Substitutions in a minibinder for alpha-ribazole phosphatase

The target is alpha-ribazole phosphatase from Bacteroidota, possibly a single domain of it. Its binding site is formed mainly by helices and loops, with aromatic, aliphatic and charged side chains. The structures and effects described here come from a computational model and have not been verified by measurement.

Target sequence: MNIYLIRHTQPKIDAGICYGQADIPLPDDAPQSFKKVISKIGVVPQHIYTSPLVRCEQLAEAILEKTSYQNPSFFTDKRLMEMDFGDWENVAWDDIPEDTLSKWSEDFVNEKVPNGESFVELNKRVLSFWDELLTKKAEHAVVVTHAGVIRALLSNAMNLDLKYAFRLGIDYGGVSCIEVKSPEMVLVRYMNR

Starting binder, 63 residues: MRRRLTVKGRSFLVNWSRNGDRVYILIVSDDGDIVEIFPIDARDYRDDDAVVELARRILLARL

Predicted structure:
């Protein structure tokens, strides 16, 4: 199976705000960006999966509309949501106390954000989704999601320690492709195109 | 420790902490996106201005 991991396009963002699972909208001109993202995929998927957050779901719906003549399956899955930043959601990064922020950033893999999740907890729910996806019979699947989820999946595919996950550059509208033929036959075809 | 940098007309939050023999660096862009989270050897970066200068060089290379 070829799995295309797509980061949502640029959201409508207030300066320096931590968003996480906050349901931040796309700008009104976002559909102009979707055409470029869709052109990067180059295949018609049999399955489309999306995070329920509107910034992902809008792009996934545009992919469904473009490929509707092949009748792909369309699934929304909460396991594809960005990391839960808990108490920091809708807070400026500048307003997060230094000691609290530093405790988390020193071990973001294992430290939870207050009333949120750790990166290892995100990794666990994302791998639960991944294991289920790999039971499907398809040549091509599309997954519209967030940078944290894509970093987790790429890190697992390459056996990269999660503490190095931010070495993976994942841009808005970027497409990455993982080919899985078996548990032993995994290939990262490309990242962040 | 915390500083705000301007690099190529864009603003970034640089947060760092010293723990043991390491410096832990977090860089966040003005769009709220995490740019970098990484440790460095504290012996090579004893001065906080050296930490800030490293962050500036990383941002210049990425922008």
């Amino acid at each position: 199976m070829n799995i295309y991991l797509i980061r949502h396009t640029q959201p409508k963002i207030d300066a320096g705000i931590c968003y996480g699972q906050a349901d931040i909208p796309l700008p009104d001109d976002a559909p102009q960006s979707f055409k470029k993202v869709i052109s990067k995929i180059g295949v018609v998927p049999q399955h489309i999966y999306t995070s329920p957050l509107v910034r992902c779901e809008q792009l996934a719906e545009a992919i469904l509309e473009k490929t509707s003549y092949q009748n792909p399956s369309f699934f929304t899955d909460k396991r594809l949501m960005e990391m839960d930043f808990g108490d920091w959601e809708n807070v400026a990064w500048d307003d997060i106390p230094e000691d609290t922020l530093s405790k988390w950033s020193e071990d973001f893999v294992n430290e939870k954000v207050p009333n949120g999740e750790s990166f290892v907890e995100l990794n666990k729910r994302v791998l639960s989704f991944w294991d289920e996806l790999l039971t499907k019979k398809a040549e091509h699947a599309v997954v519209v999601t967030h940078a944290g989820v894509i970093r987790a999946l790429l890190s697992n595919a390459m056996n990269l320690d999660l503490k190095y996950a931010f070495r993976l550059g994942i841009d808005y509208g970027g497409v990455s492709c993982i080919e899985v033929k078996s548990p032993e036959m995994v290939l990262v075809r490309y990242m962040n195109r | 420790m915390r500083r705000r940098l301007t690099v190529k007309g864009r603003s970034f939050l640089v947060n760092w902490s010293r723990n043991g023999d390491r410096v832990y660096i977090l860089i966040v862009s003005d769009d709220g996106d995490i740019v970098e989270i990484f440790p460095i050897d504290a012996r090579d970066y004893r001065d906080d201005d050296a930490v800030v200068e490293l962050a500036r060089r990383i941002l210049l290379a990425r922008l």

Every substitution is in the binder. Each mutant is made from, and compared with, the current lead, which at first is the starting design.

The first mutant combines V28->L and I37->K. Strand residue V28 touches target W93, while I37, on another strand, rests against target W104, S105, F108 and F166. Does the binder become less sticky?

Prediction: Yes, less sticky, so the lead stays. L28 still touches W93. K37 hydrogen-bonds to the target's S105 backbone but loses W104. A charge probably suits this aromatic patch poorly, though the two substitutions cannot be judged separately.

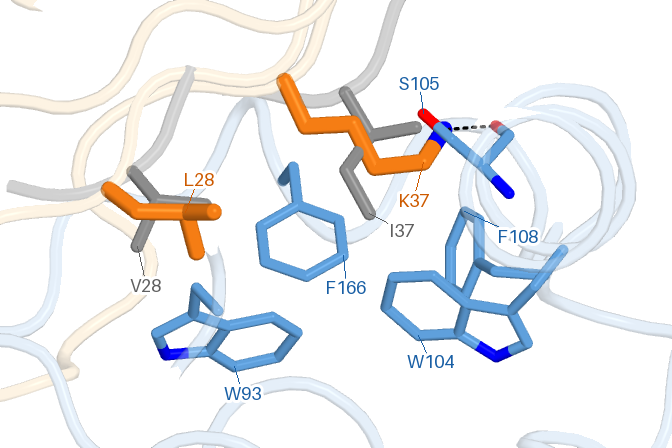
I37->K and V28->L near target W93, W104, S105, F108 and F166, with old side chains gray, new ones orange and target residues blue. Throughout, dashed lines are the polar contacts of just the one model drawn; the discussion ignores those that don't recur across predictions.

Loop residue D33 forms a salt bridge with target R7. Is binding worse or better with D33->V?

Prediction: Worse, and the substitution is dropped. V33 trades the bridge for contact with target Y172, and binder I34 loses target F85. A branched, nonpolar side chain may fit badly beside the arginine.

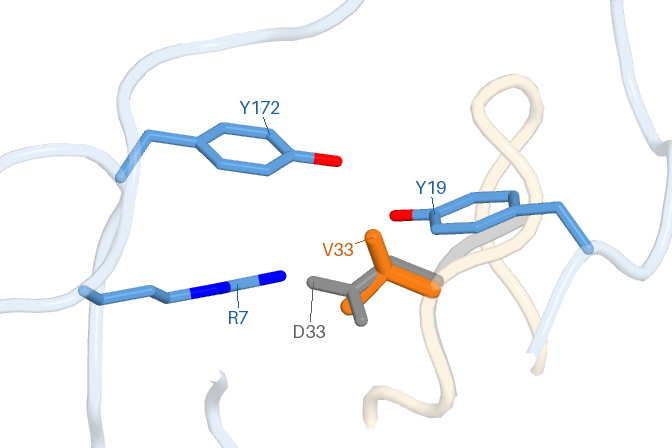
D33->V with target R7, Y19 and Y172.

In the same loop, I34 nestles against target F85, W93, W104 and F166. Would I34->V disrupt binding?

Prediction: No, binding looks undisturbed, and the lead keeps I34. The shorter valine retains only W93 and F166, which suggests that these are enough.

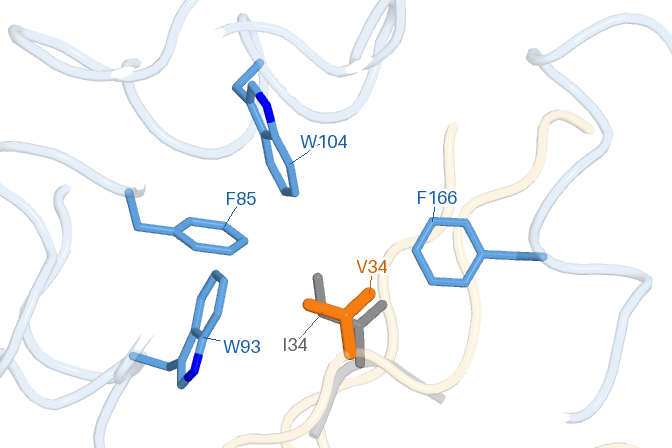
I34->V with target F85, W93, W104 and F166.

Loop residue D30 makes a backbone-to-backbone hydrogen bond with target G16. What would you expect D30->E to do to binding strength?

Prediction: Probably nothing, so D30 stays. E30 makes the same bond, as is reasonable for a contact that does not involve the side chain.

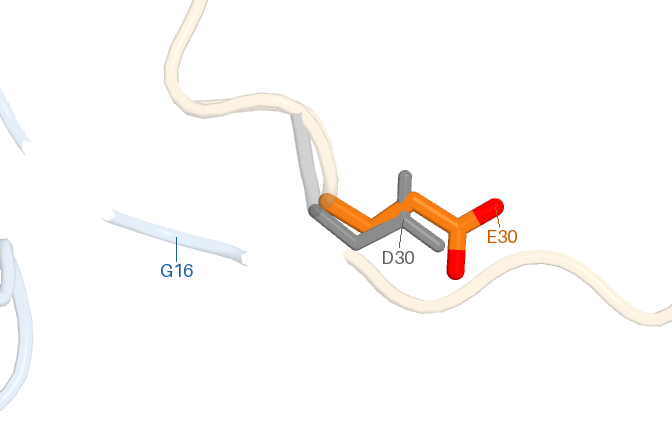
D30->E with target G16.

D33->S replaces the aspartate that pairs with target R7. Is it tolerated without loss of affinity?

Prediction: Yes, affinity is about unchanged, and the lead is retained. S33 only grazes target R7, Y19 and Y172. The salt bridge therefore seems dispensable, and valine's trouble more likely lies in its shape or greasiness.

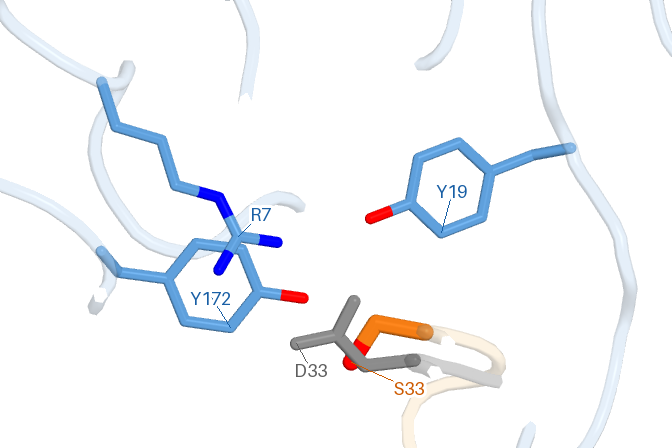
D33->S with target R7, Y19 and Y172.

Strand residue N15 touches target L101 and hydrogen-bonds to target S102. With N15->H, does the binder become less sticky?

Prediction: No, it becomes stickier, and this mutant is now the current lead. H15 keeps both interactions, lies against S102 and adds a hydrogen bond to target E98. Its ring probably covers more of the helix while remaining polar enough to bond.

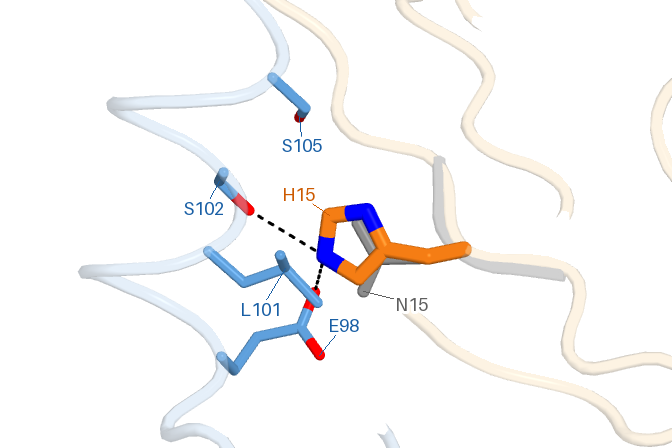
N15->H with target E98, L101, S102 and S105.

V28 touches target W93, whereas strand residue E36 has no lasting target contact. Is binding worse or better with V28->I and E36->D together?

Prediction: Better, and both are carried forward. I28 stays against W93, and D36 just brushes target F166. Binder H15 now touches target E98 without hydrogen-bonding to it, and binder I34 loses target W104. Isoleucine may fit the tryptophan more snugly, but neither substitution can be credited alone.

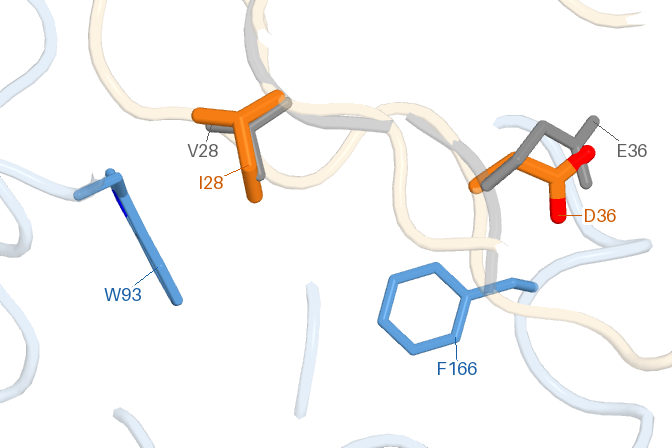
V28->I and E36->D with target W93 and F166.

In the current lead, I34 contacts target F85, W93 and F166. Would I34->W disrupt binding?

Prediction: Yes, binding is disrupted, so I34 remains. W34 finds no stable target contact, and binder D31 loses target I13. Tryptophan is probably too bulky for a space that accepts isoleucine or valine.

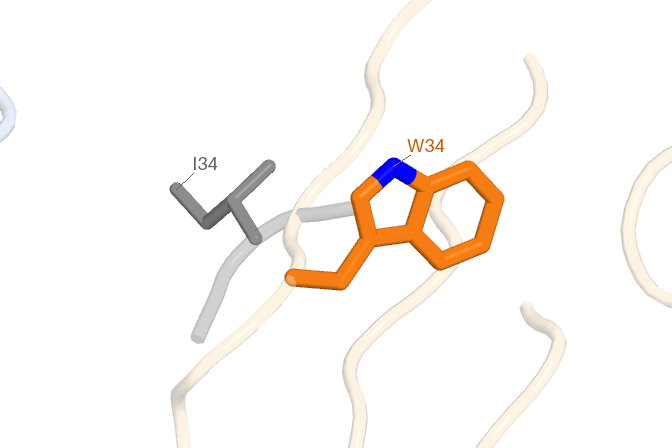
I34->W, with the old binder laid onto the new pose and no target residue close enough to draw.

I37 lies against target W104, S105, F108 and F166. What would you expect I37->Q to do to binding strength?

Prediction: Probably weaken it, so the lead stands. Like lysine, Q37 hydrogen-bonds to the target's S105 backbone and loses W104. That bond apparently cannot replace isoleucine's hydrophobic fit, even when no charge is introduced.

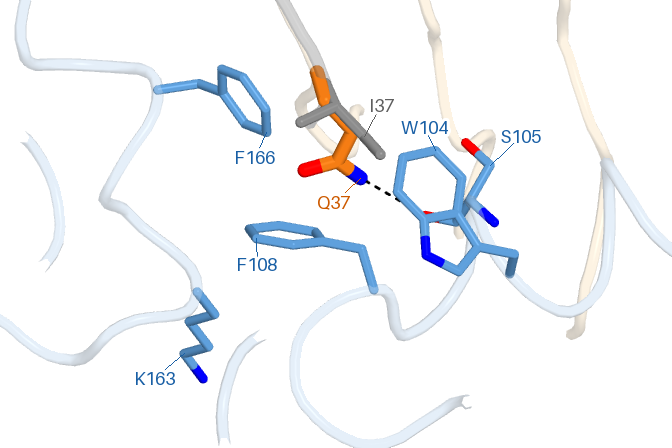
I37->Q with target W104, S105, F108, K163 and F166.

In the current lead, loop residue D31 hydrogen-bonds to target Q10 and Y172 and lies against target I13 and Y172. Is D31->L tolerated without loss of affinity?

Prediction: Yes, with affinity about the same, and D31 is kept. L31 touches all three without hydrogen bonds, while binder D33 gains one to Y172. These contacts may offset the bonds lost.

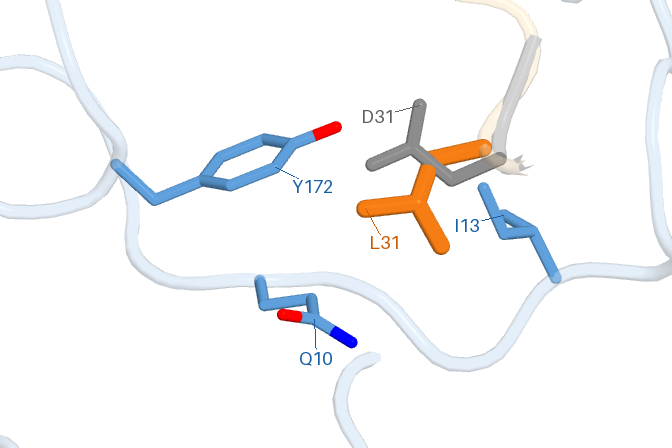
D31->L with target Q10, I13 and Y172.

Strand residue Y24 leans on target E106. With Y24->E, does the binder become less sticky?

Prediction: Yes, less sticky, and the substitution is discarded. E24 still touches E106, but binder N19 loses its contact and hydrogen bond with that residue. Repulsion between the glutamates is a likely cause.

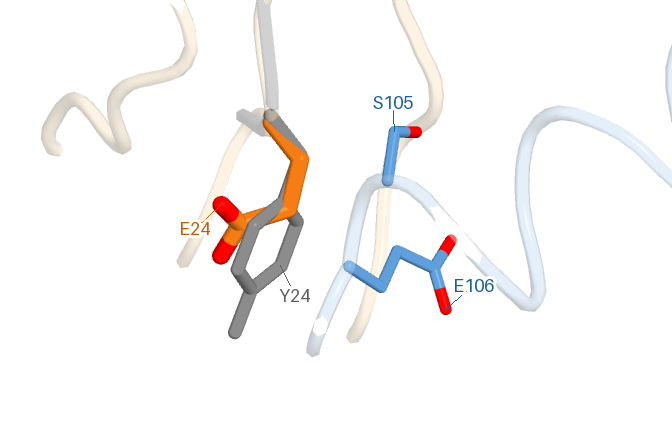
Y24->E with target S105 and E106.

I28 sits against target W93. Is binding worse or better with I28->F?

Prediction: Worse, so I28 stays. F28 keeps W93 and also reaches target L101, so the contacts do not explain the loss. The ring may simply be too large for a comfortable fit.

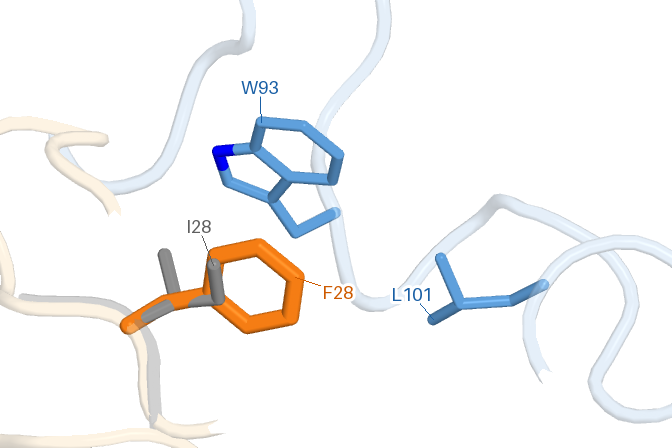
I28->F with target W93 and L101.

Strand residue R4 forms a salt bridge with target D94. Would R4->M disrupt binding?

Prediction: No, binding looks undisturbed, and the lead is unchanged. M4 makes no persistent target contact, but binder R2 takes up a salt bridge with D94, which may compensate.

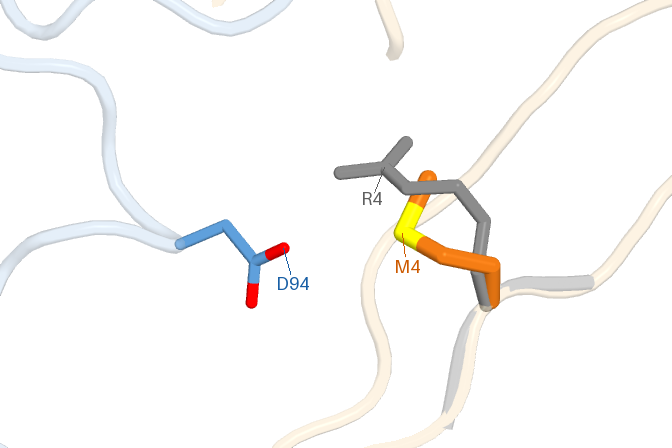
R4->M with target D94.

I28 touches target W93, and D33 pairs with target R7. What would you expect I28->L and D33->I together to do to binding strength?

Prediction: Probably weaken it greatly, and neither is kept. L28 still touches W93. I33 exchanges the salt bridge for contact with target Y172, which binder D31 no longer lies against. This echoes valine at position 33, but leucine at 28 may share the blame.

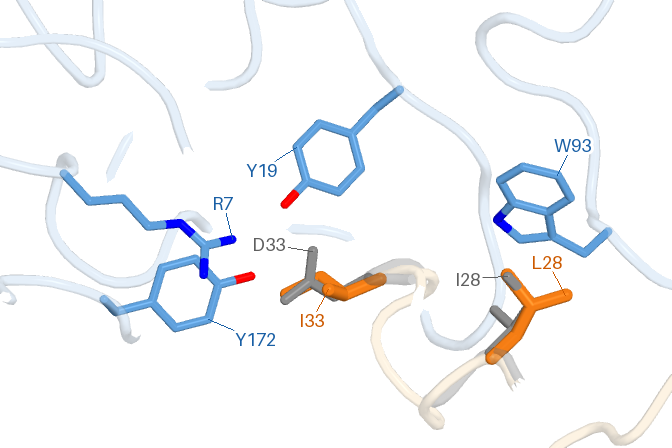
D33->I and I28->L with target R7, Y19, W93 and Y172.

Strand residue L13 contacts target W93 and D94, while D31 engages target Q10, I13 and Y172. Are L13->V and D31->H together tolerated without loss of affinity?

Prediction: No, affinity is lost, so the lead stays. V13 loses W93 and only skims D94, and H31 makes merely glancing contacts. Both sites seem to loosen, and either could be responsible.

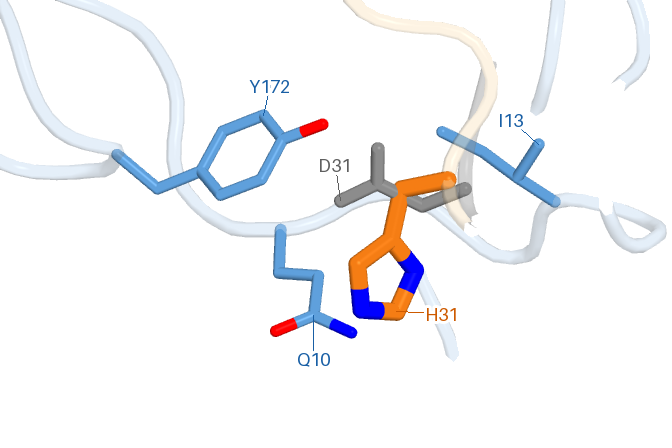
D31->H with target Q10, I13 and Y172.

The best design overall carries N15->H, V28->I and E36->D. It is predicted to bind far better than the starting design, with a confidently modelled interface.

Final binder: MRRRLTVKGRSFLVHWSRNGDRVYILIISDDGDIVDIFPIDARDYRDDDAVVELARRILLARL

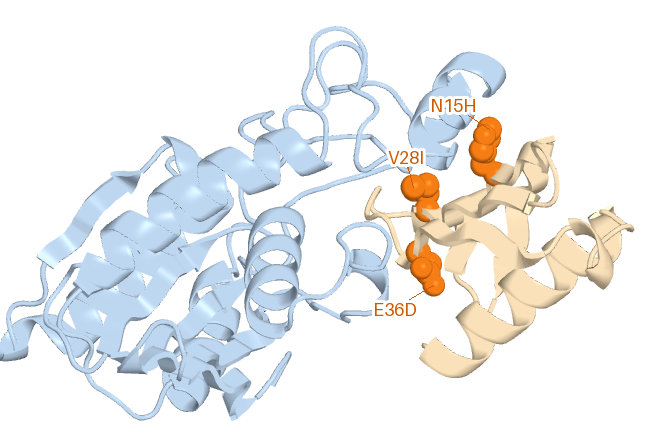
The whole final complex, with the target pale blue, the binder pale orange and side chains that differ from the start as orange spheres.

The predictions favor a binder that covers the target's aromatic patch of F85, W93, W104, F108 and F166 with medium-sized aliphatic side chains. That means isoleucine at binder position 37, isoleucine or valine at 34, and probably leucine at 13 and isoleucine at 28, the latter favored together with aspartate at 36. Along the target's helix, they favor histidine at binder position 15, facing E98, L101 and S102, and tyrosine at 24 beside binder S17 and N19, which hydrogen-bond to target E106.

The model allows more freedom elsewhere in the binder: aspartate or glutamate at 30, aspartate or leucine at 31, aspartate or serine at 33, and arginine or methionine at 4. It disfavors large aromatic rings at 28 and 34, polar side chains at 37, branched hydrophobic ones at 33, and a negative charge at 24.